# Nanobody mutations against a bacterial plasmid stabilization protein

An arginine stands out on the largely helical binding site of this bacterial plasmid stabilization protein, offering both a charged tip for hydrogen bonds and a long stem for packing. The binder was a 113-residue nanobody, numbered sequentially along its chain.

Target sequence: MRRSTNTRLSIVSRYYTLSAKAQRDIHSIAKQSMANFGEMQTREYVTGLKEVLGGLAINPDKGKSFTNKSDQREYCYLRYMSHVVYYRQRERDIFIIRILHRRMLPERHL

Starting nanobody: QVQLQESGGGLVQAGGSLRLSCAASGNIFELDSFGWYRQAPGKEREFVAAIFWLDITNYADSVKGRFTISRDNAKNTVYLQMNSLKPEDTAVYYCASGFGKYWGQGTQVTVSS

Predicted complex (target, then binder):
Amino acid sequence: MRRSTNTRLSIVSRYYTLSAKAQRDIHSIAKQSMANFGEMQTREYVTGLKEVLGGLAINPDKGKSFTNKSDQREYCYLRYMSHVVYYRQRERDIFIIRILHRRMLPERHL
Amino acid sequence: QVQLQESGGGLVQAGGSLRLSCAASGNIFELDSFGWYRQAPGKEREFVAAIFWLDITNYADSVKGRFTISRDNAKNTVYLQMNSLKPEDTAVYYCASGFGKYWGQGTQVTVSS
């Protein structure tokens, strides 16, 4: 597994940090899933999302990169089911910025 | 191996309140979600409330606004605060975790008219 942050020895990230907006995104996903599909499906979807975030922390290069035109910043992303996880790699962790439905335009919501 | 132990059940008048506790012990490091279920005599077990990772909560429609699930991770304990109790809430209440792999033995809640 490759890990790199700069020209010095990389600190291996084993953790992720959720932004306040990403936490609210997860709550909204769960609420909508409960309304549409019920408790069992919601539990499975949310548990799988947690596992994806944990796996992403172990292997942050798993996602793809893009430059957001509205702010000229680099972001990474990885799809999970109907949603896309948007994140940045930081020196000691990955920072989960948003978790948006795959049909949403990221530049409007990052 | 995980053990779940409920407590706090009892007899209460309609309109009253009870707080149930579920203490988890054993190899509990993997447990990140808990649920409360109930079973009245002659009926199938039904979902009441769940708490997931990040304290995401879900409730059955019949208890929304009256029941609140919460947890204290330092004590490995999950709570169900039951307010505005009705005779229809009478049941054995079970704590569960691990997608139903682990169940407590249940605690009786009886709500009198």

All structures and binding effects here were computed, and only experiments could confirm them.

That arginine, the target's Arg43, initially formed a hydrogen bond with the nanobody's framework Tyr37. The CDR2 loop supplied most of the packing, with CDR1 and CDR3 contributing further contacts.

## A50S and L54H

In CDR2, Ala50 had no steady contact, while Leu54 packed against the target's Leu18 and Ile26. The double mutant scored far below the starting design and had no reliable pose. Polar histidine may suit those greasy partners poorly, although the serine could share the blame.

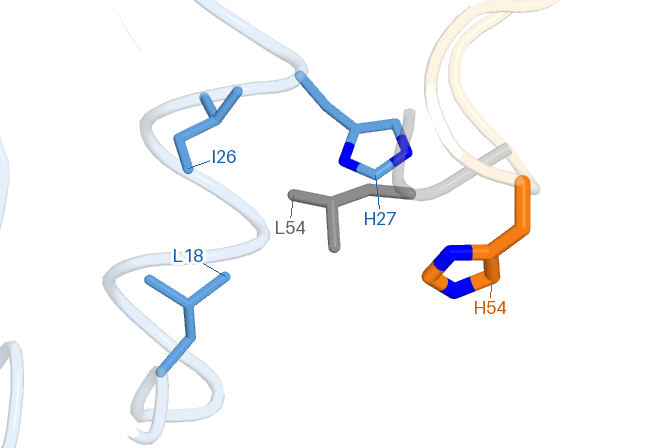
L54H near the target's Leu18, Ile26 and His27, with the old side chain gray, the new one orange and the target blue. Only one of the repeated predictions is pictured each time, with dashes for its possible hydrogen bonds; some don't hold up in repeat predictions, and the text doesn't count them.

## L54Y

Tyrosine alone replaced Leu54, which lay against the target's Leu18 and Ile26. Predicted affinity fell sharply, and no convincing complex emerged. A rigid ring may not fit where leucine did.

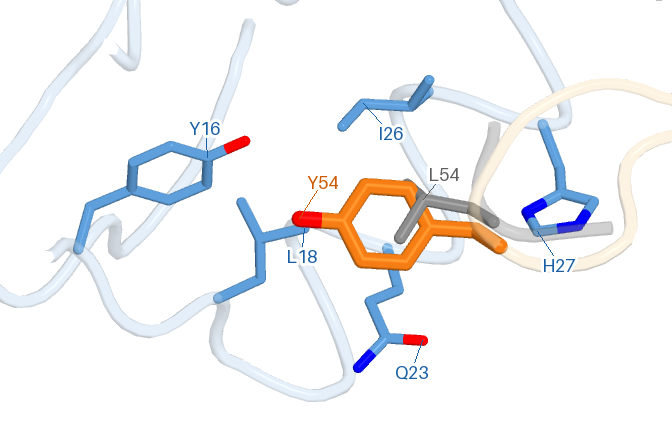
L54Y with the target's Tyr16, Leu18, Gln23, Ile26 and His27.

## D55G

Asp55 in CDR2 only grazed the target's His27. Its mutation to glycine was strongly disfavored by the calculation, leaving the pose uncertain. So faint a contact does not explain this; glycine may have loosened the loop.

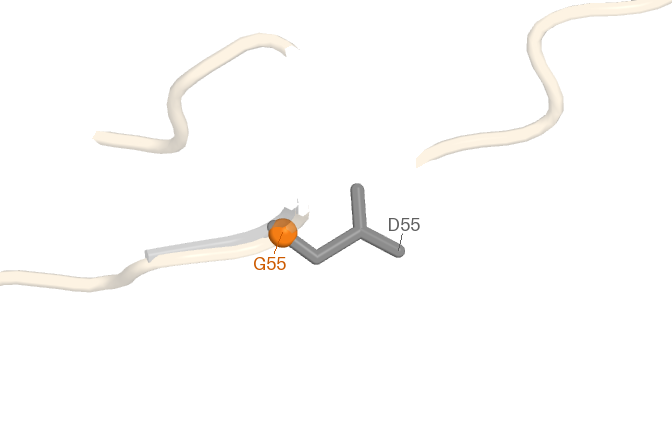
D55G in close-up, with no target residue near enough to draw.

## D32G and L54I

Asp32 in CDR1 formed a salt bridge with the target's Lys50, and Leu54 touched its Leu18 and Ile26. This mutant was far inferior by the score, with no dependable pose. Losing the charge pair, reshaping the hydrophobic side chain, or both could have been responsible.

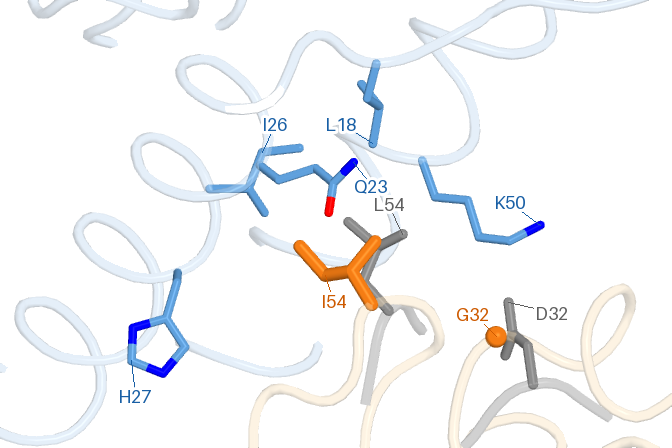
L54I and D32G with the target's Leu18, Gln23, Ile26, His27 and Lys50.

## W53Y and N58Y

In CDR2, Trp53 nestled among the target's Ile26, Val46, Leu49, Lys50 and Leu53, while Asn58 rested on its Met34. With tyrosine at both positions, the nanobody was expected to be a much weaker binder and could not be placed reliably. The smaller ring at 53 may have underfilled the pocket, but the two effects could not be separated.

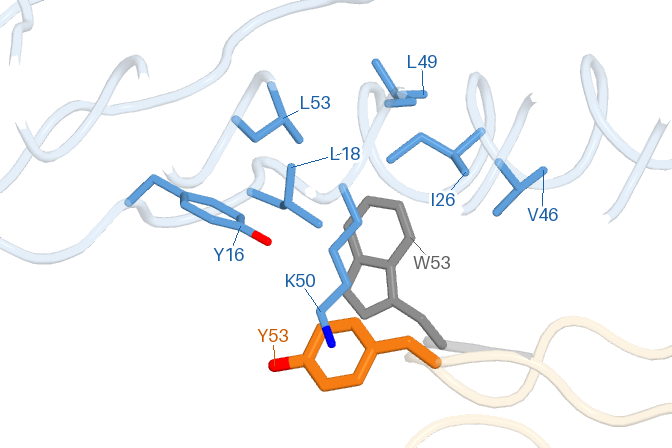
W53Y among the target's Tyr16, Leu18, Ile26, Val46, Leu49, Lys50 and Leu53.

## D32T and A50R

Threonine replaced Asp32, the partner of the target's Lys50, and arginine replaced Ala50, which lacked a steady contact. The mutant scored far below the starting design, without a trustworthy pose. Both mutations made the binder more positive, which probably suited a site bearing Arg43 and Lys50 poorly.

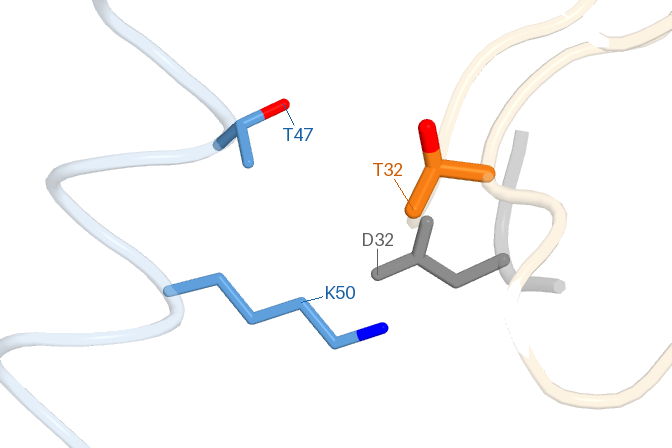
D32T beside the target's Thr47 and Lys50.

## F52I and F99Y

Phe52 in CDR2 leaned on the target's Thr42 and Arg43, and Phe99 in CDR3 on its Arg43 and Thr47. Predicted affinity rose, and both mutations were carried forward in the best design so far.

Ile52 now packed against the target's Val46, a good aliphatic match. Tyr99 kept the old ring's contacts and added a hydrogen bond to the target's Thr47, as its hydroxyl would allow. Either change, or both, could explain the gain.

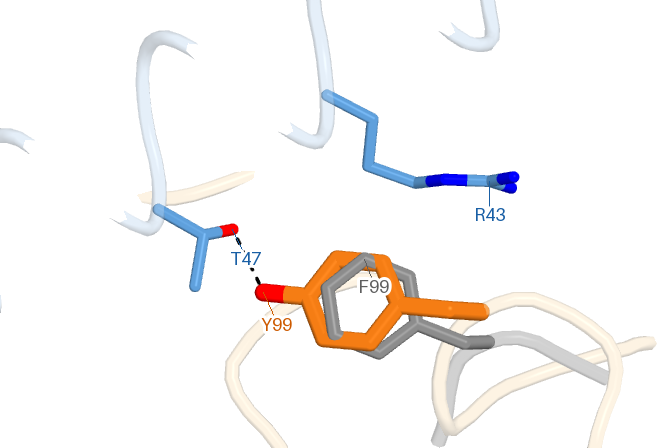
F99Y beside the target's Arg43 and Thr47.

## W53Q

In the updated design, Trp53 contacted the target's Ile26, Val46, Lys50 and Leu53. The glutamine mutant was far inferior by the score and had no well-defined pose. A smaller, polar side chain probably could not replace the broad indole surface.

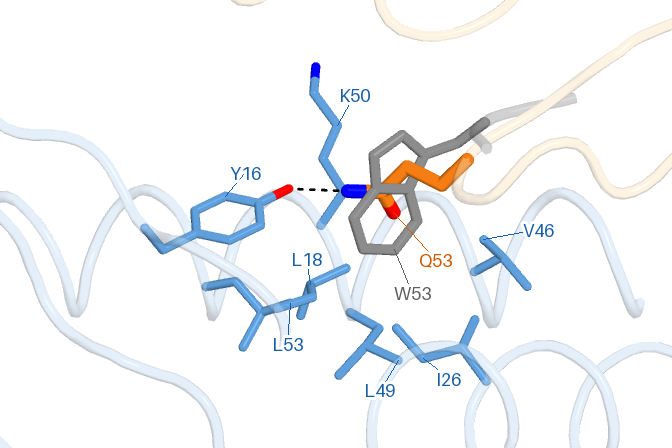
W53Q among the target's Tyr16, Leu18, Ile26, Val46, Leu49, Lys50 and Leu53.

## W53Y

Tyrosine next replaced Trp53 in the same hydrophobic pocket, this time as a single mutation. The calculation strongly disfavored it and found no reliable arrangement. An aromatic ring was evidently not enough, suggesting that tryptophan's size and shape mattered.

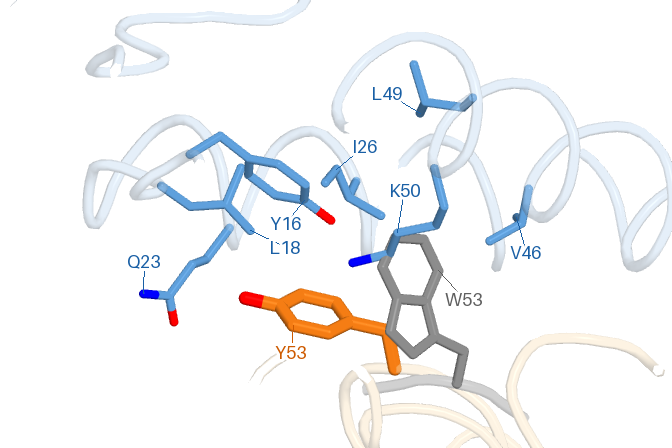
W53Y with the target's Tyr16, Leu18, Gln23, Ile26, Val46, Leu49 and Lys50.

## L54G

Glycine removed the Leu54 side chain that covered the target's Leu18 and Ile26. Predicted affinity dropped steeply, and the pose became uncertain. Since tyrosine alone had also fared badly, this spot seemed to need a closely fitted hydrophobic group.

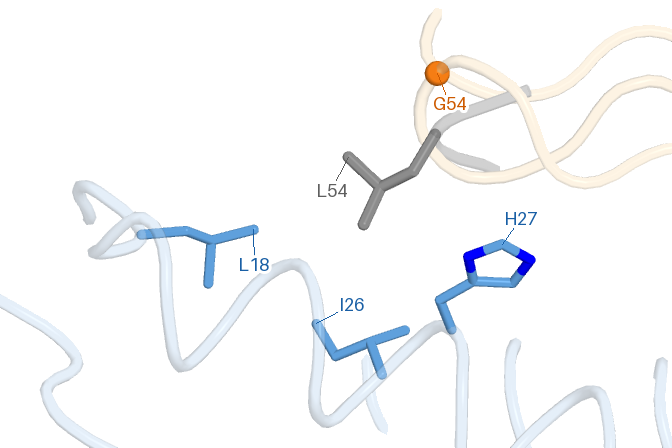
L54G near the target's Leu18, Ile26 and His27.

## F34Y

Phe34 in CDR1 made no lasting contact with the target. The tyrosine mutant scored about level with the best design so far and was not kept. Tyr34 also lacked a steady contact, so its hydroxyl apparently added nothing to the interface.

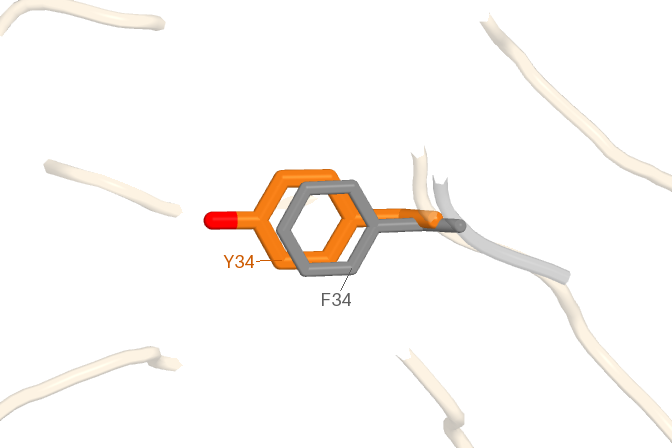
F34Y in close-up, with no target residue within drawing range.

## W53L and N58L

Leucines replaced Trp53, in the pocket around the target's Val46, and Asn58, on its Met34. This mutant was expected to be a far weaker binder, and its placement was unreliable. Given the single mutants at 53, loss of the indole was the likelier cause.

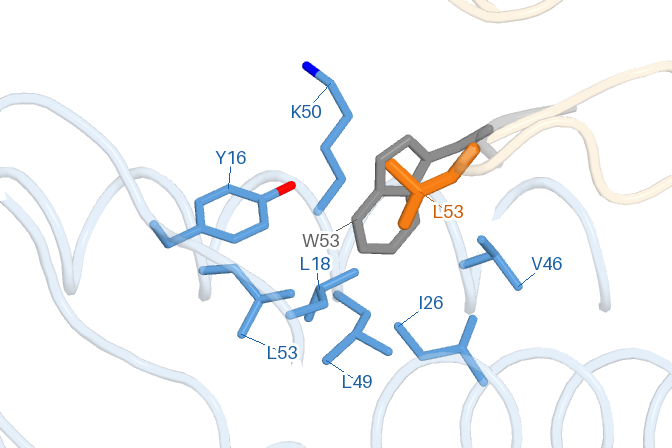
W53L among the target's Tyr16, Leu18, Ile26, Val46, Leu49, Lys50 and Leu53.

## W53T and N58I

The same pocket-filling Trp53 became threonine, while Asn58, next to the target's Met34, became isoleucine. The pair scored far below the best design so far and yielded no credible pose. Threonine probably left much of the pocket empty, obscuring any effect of isoleucine.

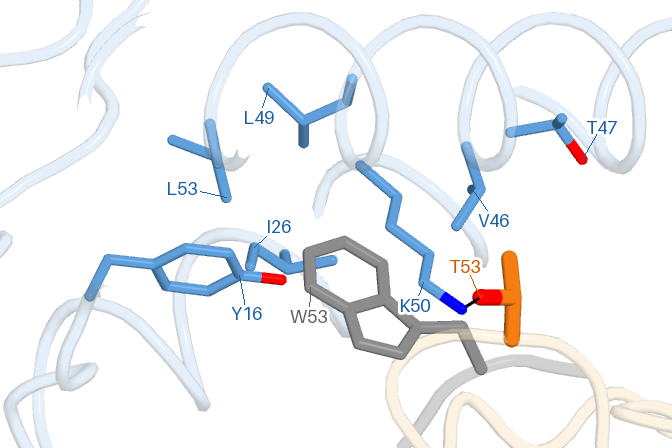
W53T with the target's Tyr16, Ile26, Val46, Thr47, Leu49, Lys50 and Leu53.

## L54G and Y99F

Leu54 packed on the target's Leu18 and Ile26; Tyr99 lay against its Arg43 and Thr47, hydrogen-bonding to the latter. The combination was heavily disfavored by the calculation, with no settled pose. L54G had done this by itself, so the result said little about the tyrosine hydroxyl.

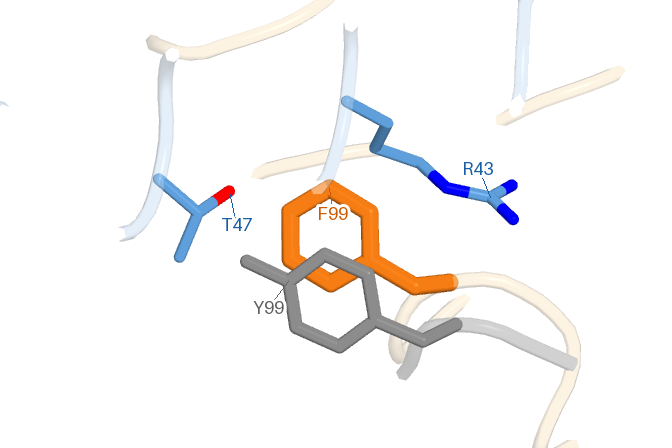
Y99F beside the target's Arg43 and Thr47.

## N58L

Leucine alone replaced Asn58, whose polar side chain rested on the target's Met34. Predicted affinity rose greatly, and this mutant became the best design so far.

Leu58 packed against the target's Met34 and Thr42, probably a better match for the methionine and the threonine methyl group. The target's Arg43 also exchanged its hydrogen bond with the binder's Tyr37 for one with Ser33, suggesting a wider adjustment. In hindsight, the W53L mutation had masked a useful change.

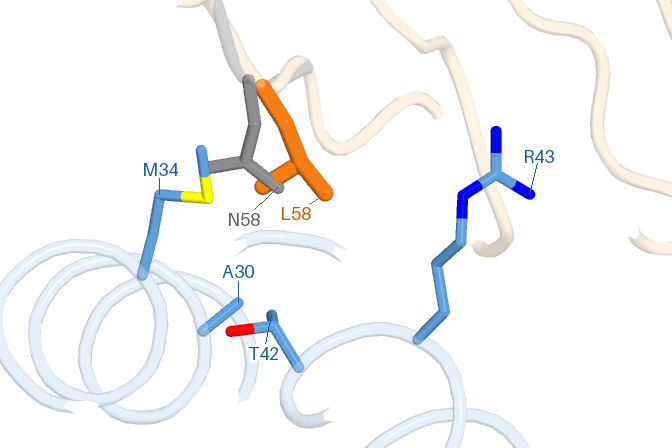
N58L with the target's Ala30, Met34, Thr42 and Arg43.

## F34H and I52V

The binder's Phe34 now brushed the target's Arg43, and Ile52 packed against its Val46. The double mutant was inferior by the score and was set aside.

His34 had no steady contact, and Val52 only skimmed the target's Arg43 and Val46, although the binder's Asp32 gained packing against the target's Lys50. Valine may have been too short, but histidine could also have contributed.

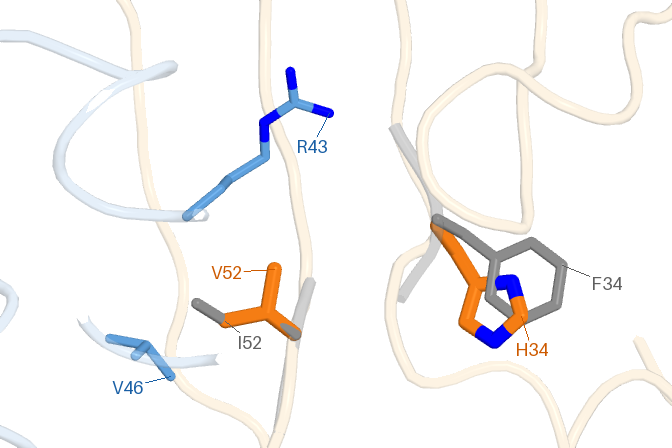
I52V and F34H near the target's Arg43 and Val46.

## L58I

Leu58, lying against the target's Met34 and Thr42, was changed to its isomer. The mutant scored below the best design so far. Ile58 kept the target's Met34 but traded Thr42 for Glu39 and Arg43. Branching nearer the backbone may have directed the hydrophobic group toward less suitable, charged neighbors.

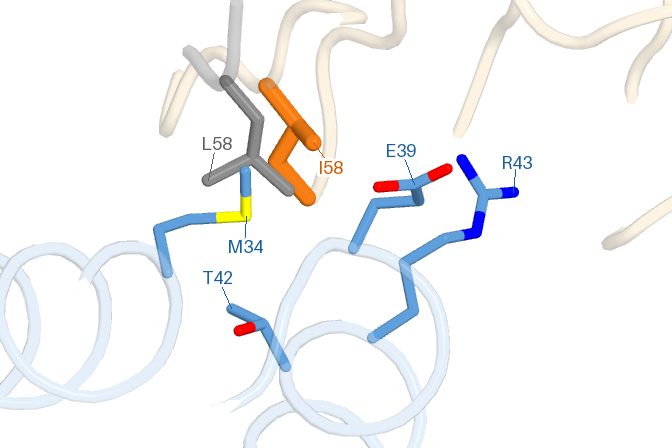
L58I with the target's Met34, Glu39, Thr42 and Arg43.

## G35D and A50I

Gly35 in CDR1 and Ala50 in CDR2 each made only glancing contact with the target's Arg43. Mutating both caused a large fall in predicted affinity and left no reliable pose. Although aspartate can pair with arginine, either larger side chain may have crowded this region.

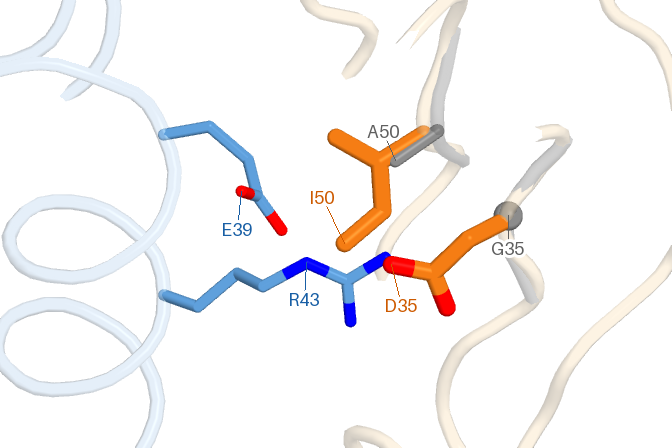
A50I and G35D near the target's Glu39 and Arg43.

## The final design

The best design overall carried F52I, N58L and F99Y. It scored far above the starting nanobody, and its interface was predicted with confidence.

Final nanobody: QVQLQESGGGLVQAGGSLRLSCAASGNIFELDSFGWYRQAPGKEREFVAAIIWLDITLYADSVKGRFTISRDNAKNTVYLQMNSLKPEDTAVYYCASGYGKYWGQGTQVTVSS

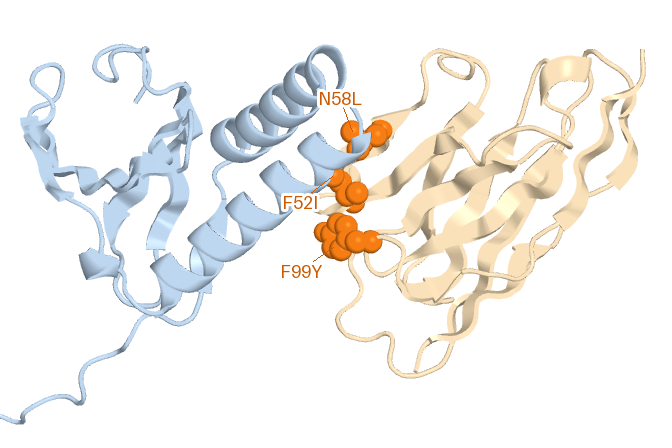
The whole final complex, with the target pale blue, the binder pale orange and side chains that differ from the start shown as orange spheres.

## What the predictions favored

The calculations favored a hydrophobic CDR2 of closely matched shape. Trp53 filled the pocket formed by the target's Tyr16, Ile26, Val46, Leu49, Lys50 and Leu53. Leu54 covered the target's Leu18 and Ile26, with a backbone hydrogen bond to His27. Every mutant that altered either binder position scored far lower.

Leucine at binder position 58, against the target's Met34 and Thr42, gave the clearest single gain and outscored both asparagine and isoleucine. Ile52 against the target's Val46 and Tyr99 hydrogen-bonded to its Thr47 were favored as a pair. The binder's Ile56 and Phe47 added packing, though neither was varied.

Polar partners completed the modelled interface: the binder's Asp32 met the target's Lys50, Ser33 met its Arg43, and Tyr37 met its Glu39. The predictions argued against replacing Trp53 or Leu54 and against glycine at binder position 55. More tentatively, because the evidence came from double mutants, they favored keeping the negative charge at 32 and small side chains at 35 and 50.